A tyrosine is the only aromatic residue in this site on the target, large ribosomal subunit protein eL20 from a Candidatus Bathyarchaeota archaeon. It lies in a β-sheet, near a short helical stretch and a strand rich in isoleucine and glutamate. The binder is a nanobody. All structures and binding effects described here come from computation, and none has been measured.

Target sequence: MPWLIDMNIHLYTVKGKLRTGRQIISFRKIIPGTKIGDVIEKVYCELGSRHKVKRRQIIIEEIAEKML

Starting nanobody: QVQLVESGGGLVQAGGSLRLSCAASGRGFSSLNMGWFRQAPGKEREIVGAISYDGRIKYYADSVRGRVTISRDYAQNTVYLQMNSLKPEDTAVYYCAASVNRSFGDANDEGAYDYWGQGTQVTVSS

In silico complex, binder last:
Amino acid sequence: MPWLIDMNIHLYTVKGKLRTGRQIISFRKIIPGTKIGDVIEKVYCELGSRHKVKRRQIIIEEIAEKML
Amino acid sequence: QVQLVESGGGLVQAGGSLRLSCAASGRGFSSLNMGWFRQAPGKEREIVGAISYDGRIKYYADSVRGRVTISRDYAQNTVYLQMNSLKPEDTAVYYCAASVNRSFGDANDEGAYDYWGQGTQVTVSS
């Protein structure tokens, strides 16, 4: 599909913190995506579901492309 | 409505460090996402990194990952690009850019930026 060729999927390293009750836990995730916005949304969804936290408890601090 | 002036460029030997500054004038600095771009001779302009309007989210391009740090100073309305372990491939004109759109989702896209500085030359010799 031409749209698949036009999508440059990159791996992104996303770092940040989770606020779980009284604790703050650092996280580092590797997320595939084409846009920073999509990667941010994936992190919110994955961590929110996995840790049963709301988006306000997920603090994204750094996004960097990972070399393949 | 926003003017951006880069400074701190110059000649540096490979392996060296350099700190670029981008002074913003005009109102609303704290509402601007800020980016650093560069253009080497014969190449297209590319993102180096970006920092969100509230300073919470930073983005770094693969080519500079681990070697640069972006920060901002709200008292001085200034954004910094600290570059370490410089390579000859980092030789370029470096541009500061600002976006009025608070969404960070397109921060690595030069089309998302509304205001641009004139650039500062960085030359890394072997």

Numbering is sequential along each chain, not by an antibody scheme. At the start, the nanobody's K58 and Y60 form backbone hydrogen bonds with the target's strand at E61, I63 and E65, while CDR3 meets the target's I36 and G37. Each mutant is built on, and compared with, the template, meaning the best design so far.

What does R56→K + N108→Q do, given that R56 in CDR2 only grazes the target's I60 and E61, and N108 in CDR3 rests on its I36? The pair is expected to enhance affinity, and this mutant becomes the template. K56 stays peripheral, but Q108 hydrogen-bonds to the target's Y12 and I36 backbone and packs against K35 and I36. The binder's D106 gains a salt bridge to K35, while its I57 loses contact with the target's I63. Glutamine's extra reach is a plausible cause, though the two mutations are not separated.

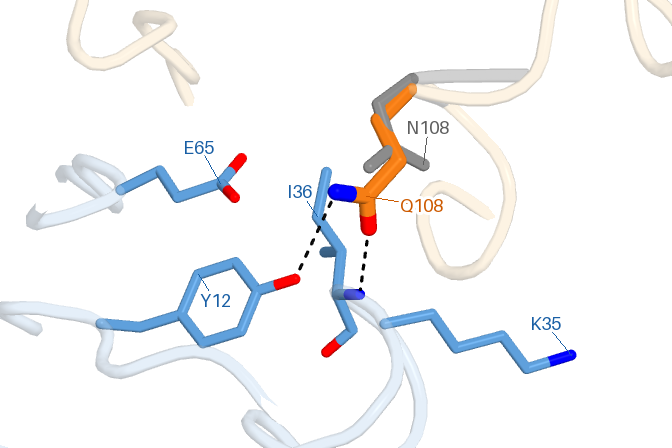
N108→Q beside the target's Y12, K35, I36 and E65, with the old side chain gray, the new one orange and target residues blue. In every panel, a dashed line is a polar contact in that particular model; the text counts only contacts that most of the models share.

In CDR2, Y59 lies against the target's Y12, I36, I63 and E65 and hydrogen-bonds to E65. How does Y59→K fare? Predicted binding is greatly reduced, and no reliable bound structure emerges. Lysine might pair with the glutamate, but it probably cannot replace a broad ring on this largely nonpolar patch.

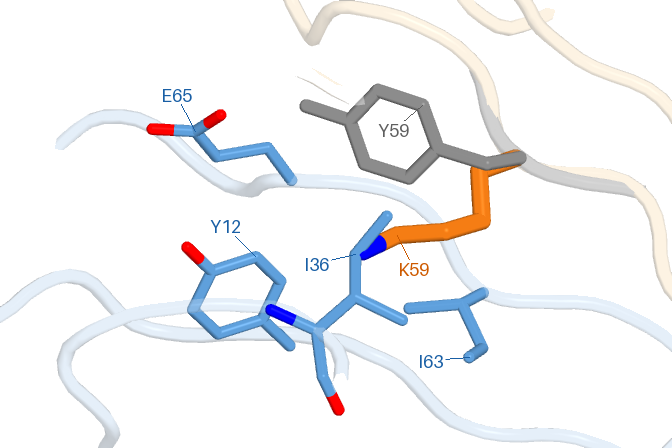
Y59→K laid onto the template's pose, with the target's Y12, I36, I63 and E65.

F104 in CDR3 makes only glancing contact with the target's I36. What follows from F104→L? It is predicted to be strongly deleterious. Leucine grazes I36 too, and the binder's Q108 stops packing on the target's K35. So small a change in contacts hardly explains the result; the ring may help shape the loop.

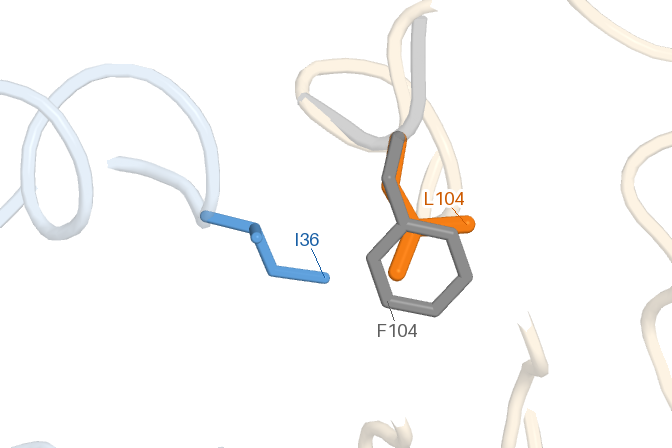
F104→L near the target's I36.

What about K58→R, at a CDR2 position that bonds to the target's E61 and I63 through its backbone? This mutation is predicted to stabilize the complex and is carried into the template. The backbone bonds remain, and the binder's Y59 loses its packing on the target's Y12. No new contact explains the gain, though arginine's long, positive side chain may suit the acidic strand.

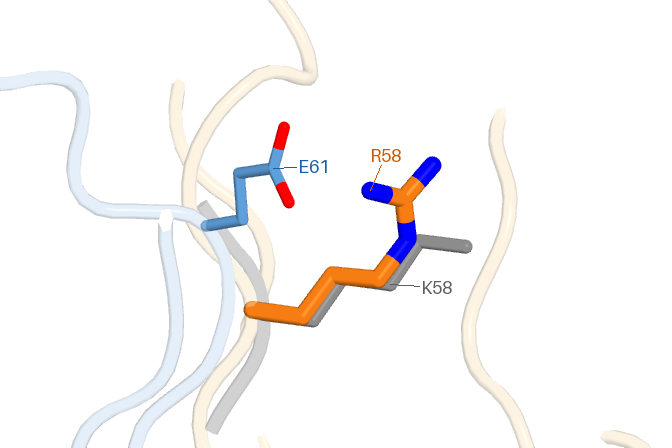
K58→R near the target's E61.

How does F104→M compare with the phenylalanine that skims the target's I36? It is expected to hurt. Methionine brushes both I36 and I40 of the target, and the binder's Q108 again loses its packing on K35. A flexible chain may mimic the ring only in part.

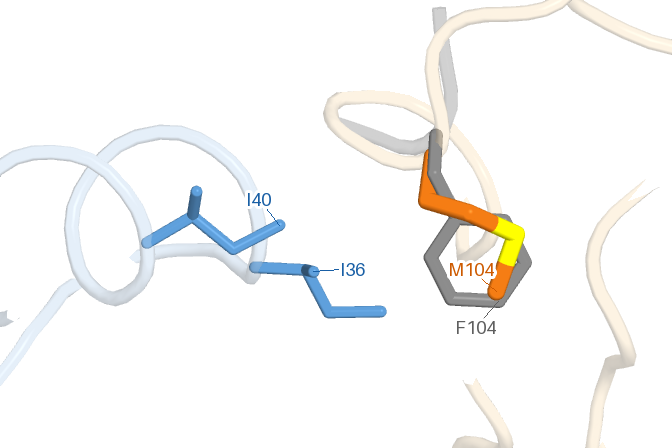
F104→M near the target's I36 and I40.

R58 pairs with the target's strand, and Q108 touches its Y12, K35 and I36. What is the effect of R58→K + Q108→H? Affinity is expected to fall sharply. K58 keeps the backbone bonds, and H108 still packs on K35 and I36, but both of glutamine's hydrogen bonds disappear. Their loss probably adds to the cost of giving up arginine.

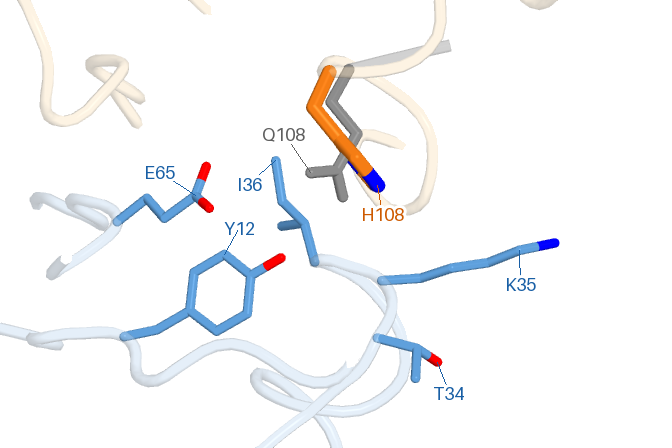
Q108→H with the target's Y12, T34, K35, I36 and E65.

G105 in CDR3 forms a backbone hydrogen bond with the target's G37. What happens with G105→I? The mutation is predicted to destabilize the complex severely. Isoleucine retains the bond and adds packing on G37, but the binder's Q108 no longer bonds to the target's Y12. A branched side chain at such close quarters may distort the loop.

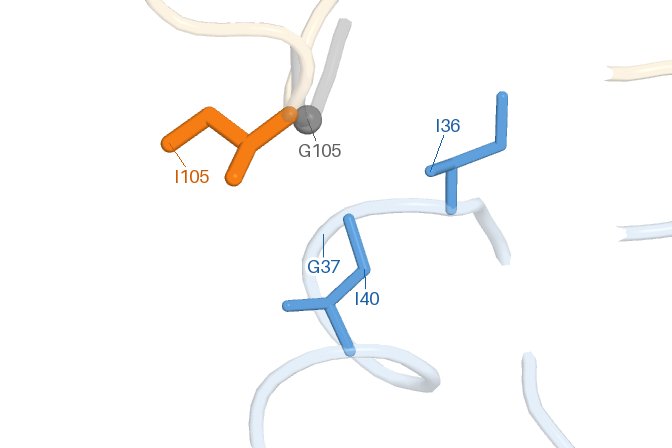
G105→I with the target's I36, G37 and I40.

With arginine now at 58, what does F104→L do at the light contact with the target's I36? Predicted binding is again much reduced. Leucine still grazes I36, and this time no other contact is lost. The earlier loss of packing on K35 is therefore unlikely to be the whole explanation, and a role within the loop remains a guess.

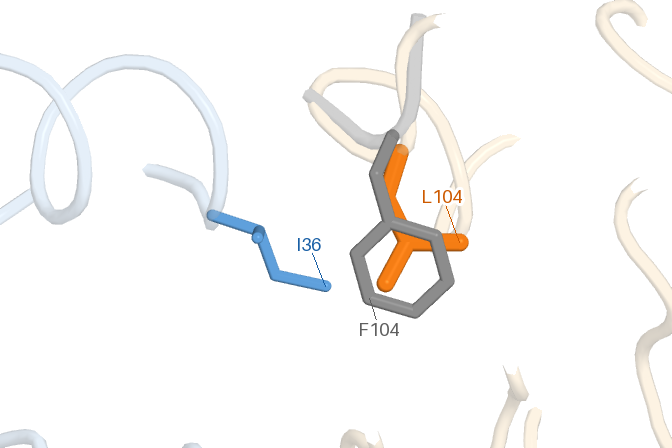
F104→L on the current template, near the target's I36.

Consider R58→K + A107→V, which alters the strand-pairing arginine and a CDR3 alanine just within reach of the target's I36. What results? The combination is predicted to be deleterious. K58 keeps its backbone bonds and valine gains no real packing, while the target's K35 loses both its salt bridge to the binder's D106 and its contact with Q108. Valine may nudge the loop, but the return to lysine could account for the decline alone.

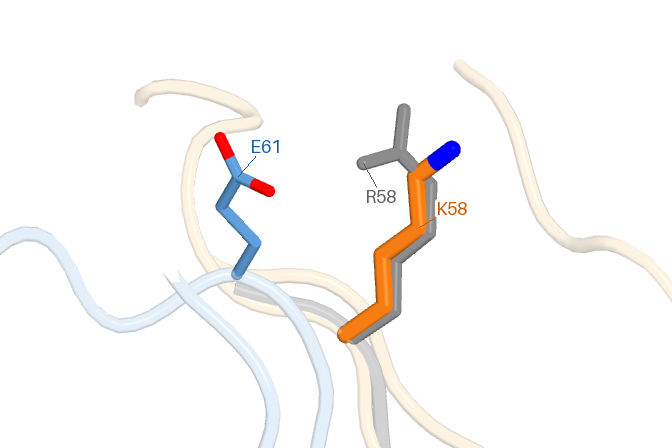
R58→K near the target's E61.

In CDR3, G105 bonds to the target's G37 and D106 forms a salt bridge with its K35. How does G105→P + D106→I turn out? It is expected to hurt badly, and the complex cannot be modelled with confidence. Proline lacks a backbone NH and restricts the loop, while isoleucine cannot pair with lysine. Either could be responsible.

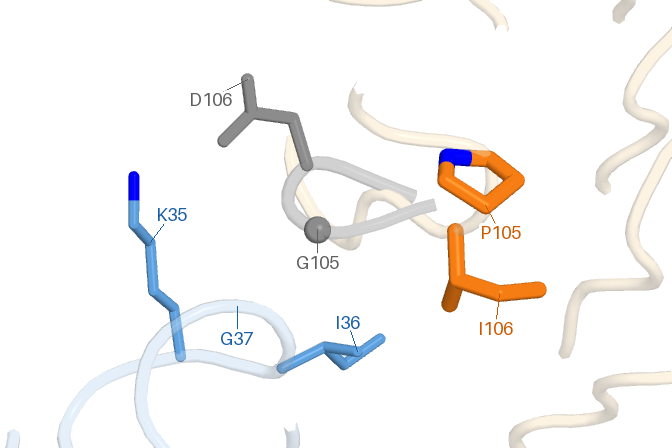
G105→P + D106→I laid onto the template's pose, with the target's K35, I36 and G37.

R58 holds the target's E61 and I63 through main-chain atoms, so what does R58→S change? It is expected to reduce affinity. Serine preserves those bonds, and the binder's I57 even regains contact with the target's I63. The contacts do not explain the loss, but it fits the idea that arginine's length and charge are useful here.

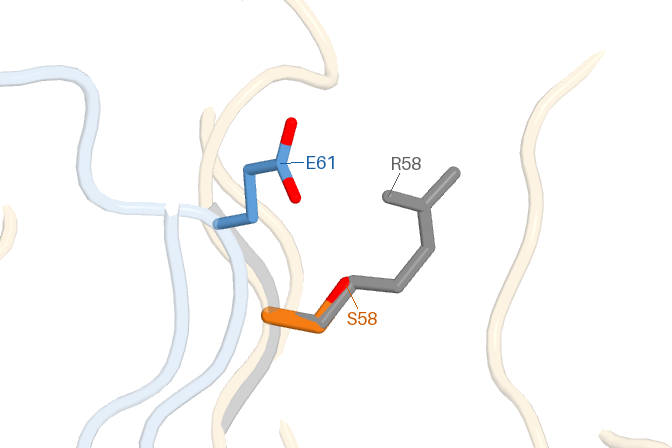
R58→S near the target's E61.

What comes of R58→K + Q108→D, replacing the strand-pairing arginine and the glutamine that bonds to the target's Y12 and I36? The pair is predicted to be highly deleterious. K58 pairs with the strand as before. D108 keeps only the packing on I36 and puts a negative charge near the target's E65, and the binder's D106 loses its salt bridge. Repulsion and missing hydrogen bonds probably compound the loss of arginine.

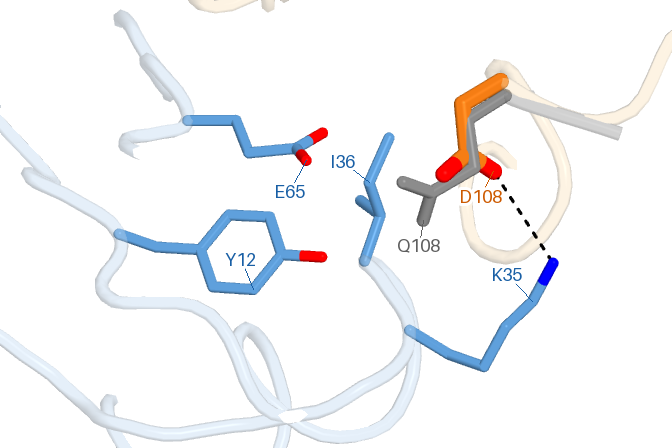
Q108→D with the target's Y12, K35, I36 and E65.

And what of R58→H, at the same backbone link to the target's E61 and I63? Predicted binding is drastically reduced, with no trustworthy pose to inspect. Histidine is short and mostly uncharged, but so is serine, which costs less. Its rigid ring may also fit poorly beside the strand.

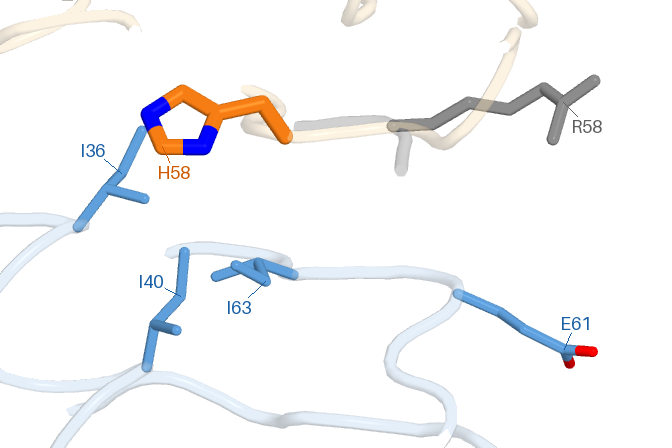
R58→H laid onto the template's pose, with the target's I36, I40, E61 and I63.

Y59 now packs on the target's I36, I63 and E65 and hydrogen-bonds to E65. What does removing its hydroxyl with Y59→F do? It is predicted to be beneficial, and the mutant becomes the template. The hydrogen bond goes, but F59 keeps the packing and restores contact with the target's Y12. The ring appears to be what matters, and it may settle better without a polar tip.

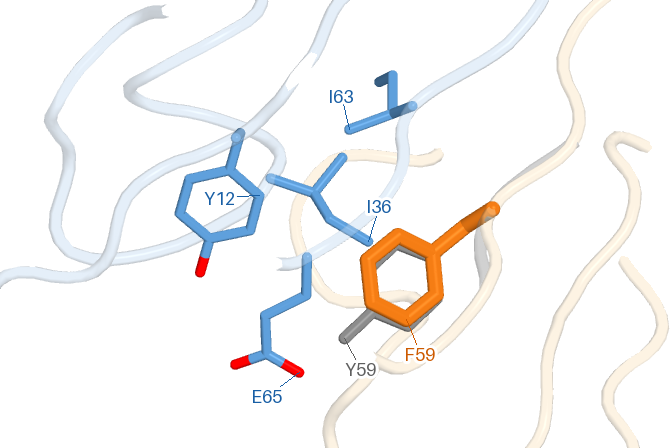
Y59→F among the target's Y12, I36, I63 and E65.

F59 covers the target's Y12, I36, I63 and E65, and G105 bonds to its G37. How does F59→D + G105→S perform? It is predicted to destabilize the complex greatly, and no dependable pose is found. Aspartate would bring a negative charge to a nonpolar patch bordered by glutamate. Serine might also disturb CDR3, but its share is unknown.

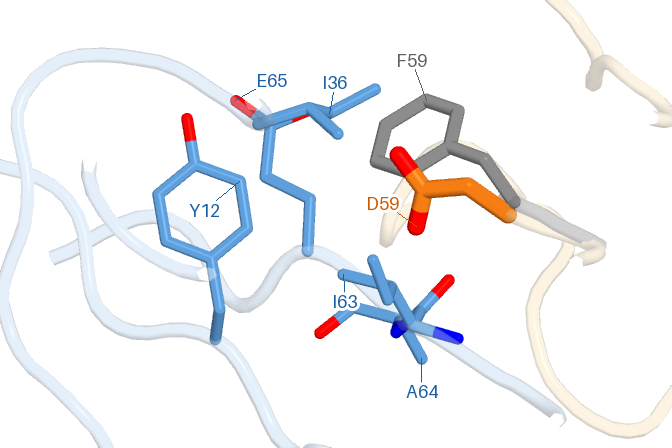
F59→D laid onto the template's pose, with the target's Y12, I36, I63, A64 and E65.

What is the outcome of F59→K + D106→W, which replaces the ring on that patch and the salt-bridge partner of the target's K35? A large drop in affinity is expected, and the binding geometry is uncertain. Lysine at 59 was already very costly alone, so this says little about tryptophan at 106.

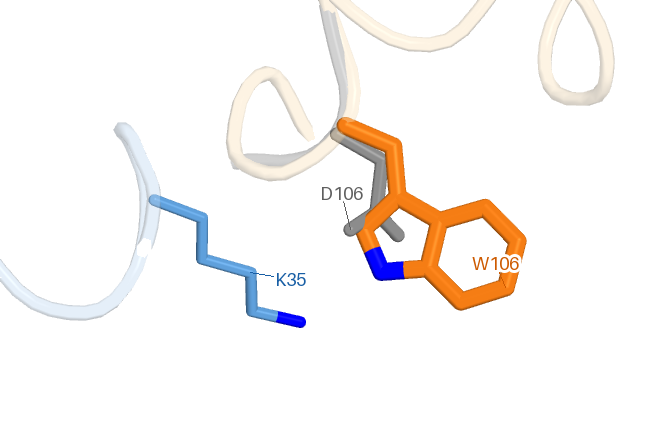
D106→W laid onto the template's pose, near the target's K35.

Taken alone, what does F59→E do where the ring meets the target's Y12, I36, I63 and E65? It is expected to hurt severely, leaving no credible model of the complex. Glutamate would probably be partly buried against the isoleucines and repelled by E65. Neither sign of charge seems to suit this position.

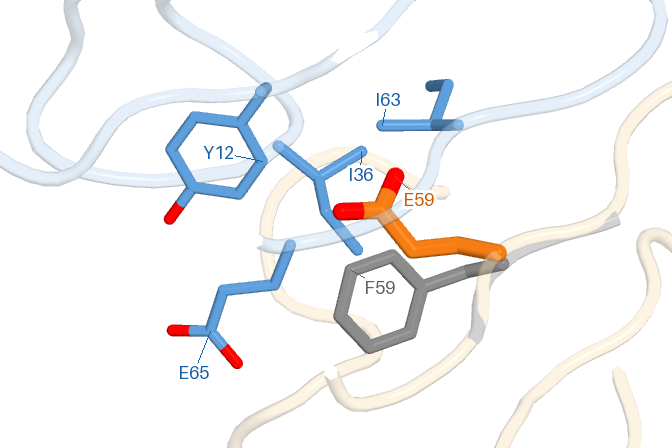
F59→E laid onto the template's pose, with the target's Y12, I36, I63 and E65.

F59→I + D106→E keeps a nonpolar residue facing the target's I36 and I63 and an acid facing its K35. How does it compare? Predicted binding is heavily reduced, and the pose is unresolved. Isoleucine may cover too little of the patch, or the longer acid may misalign the salt bridge. This mutant cannot distinguish the two.

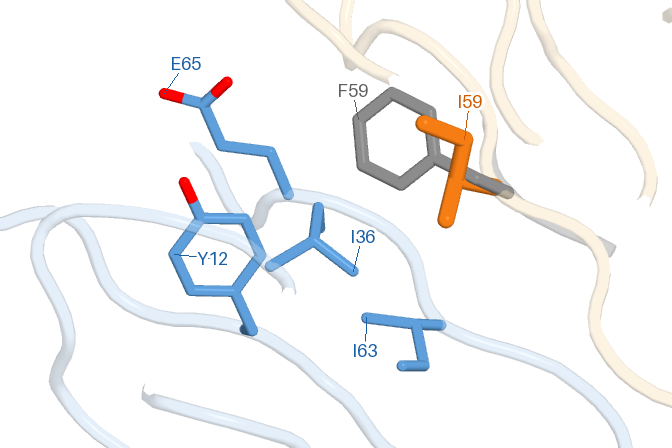
F59→I with the target's Y12, I36, I63 and E65.

What does R58→H + F59→M do to the neighbours that pair with the target's strand and cover its nonpolar patch? Together they are predicted to be strongly deleterious, again without a reliable structure. Histidine at 58 has a similar effect by itself, so methionine at 59 cannot be judged separately.

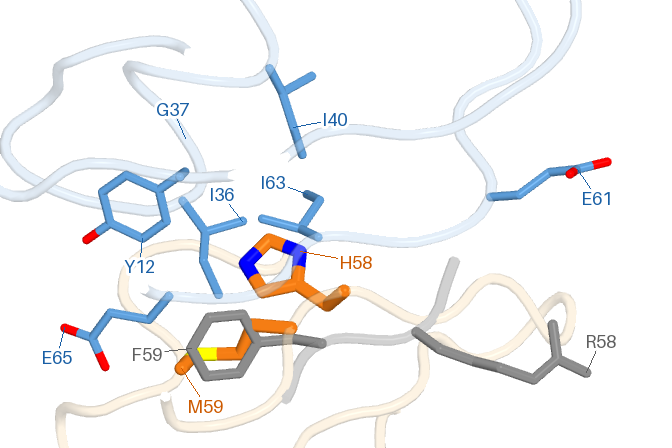
R58→H + F59→M laid onto the template's pose, with the target's Y12, I36, G37, I40, E61, I63 and E65.

The best design overall carries R56→K + K58→R + Y59→F + N108→Q. Its predicted binding is greatly improved over the starting nanobody, and its interface is modelled with confidence.

Final nanobody: QVQLVESGGGLVQAGGSLRLSCAASGRGFSSLNMGWFRQAPGKEREIVGAISYDGKIRFYADSVRGRVTISRDYAQNTVYLQMNSLKPEDTAVYYCAASVNRSFGDAQDEGAYDYWGQGTQVTVSS

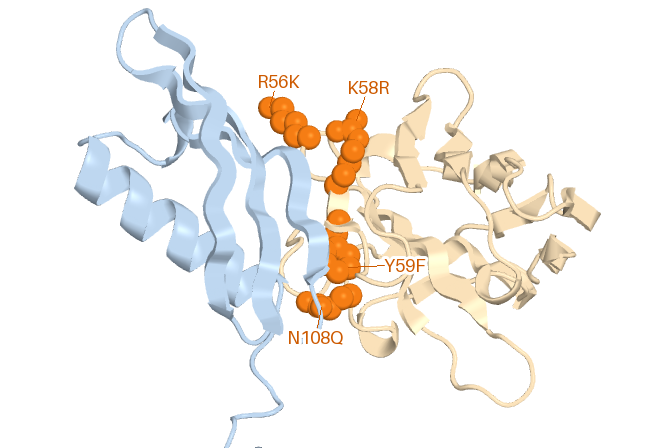
The final complex, with the target pale blue, the binder pale orange and the side chains that differ from the start as orange spheres.

The predictions favor a binder that pairs its backbone with the target's strand at E61, I63 and E65, here through R58, Y60 and D62. Arginine does best at binder position 58, ahead of lysine and serine and well ahead of histidine. At 59, they favor an aromatic ring over the target's Y12, I36, I63 and E65, with phenylalanine preferred to tyrosine.

In CDR3, the favored arrangement has phenylalanine at 104, which packs on the target's I36 in the final model, and glycine at 105 against its G37. Aspartate at 106 pairs with the target's K35, and glutamine at 108 bonds to its Y12 and I36 backbone. The evidence for 106 and 108 is less direct, because they change only alongside other positions.

The predictions argue against a charge at binder position 59, an acid near the target's E65, bulk at 105, and leucine or methionine at 104, however light the phenylalanine's contact with the target looks.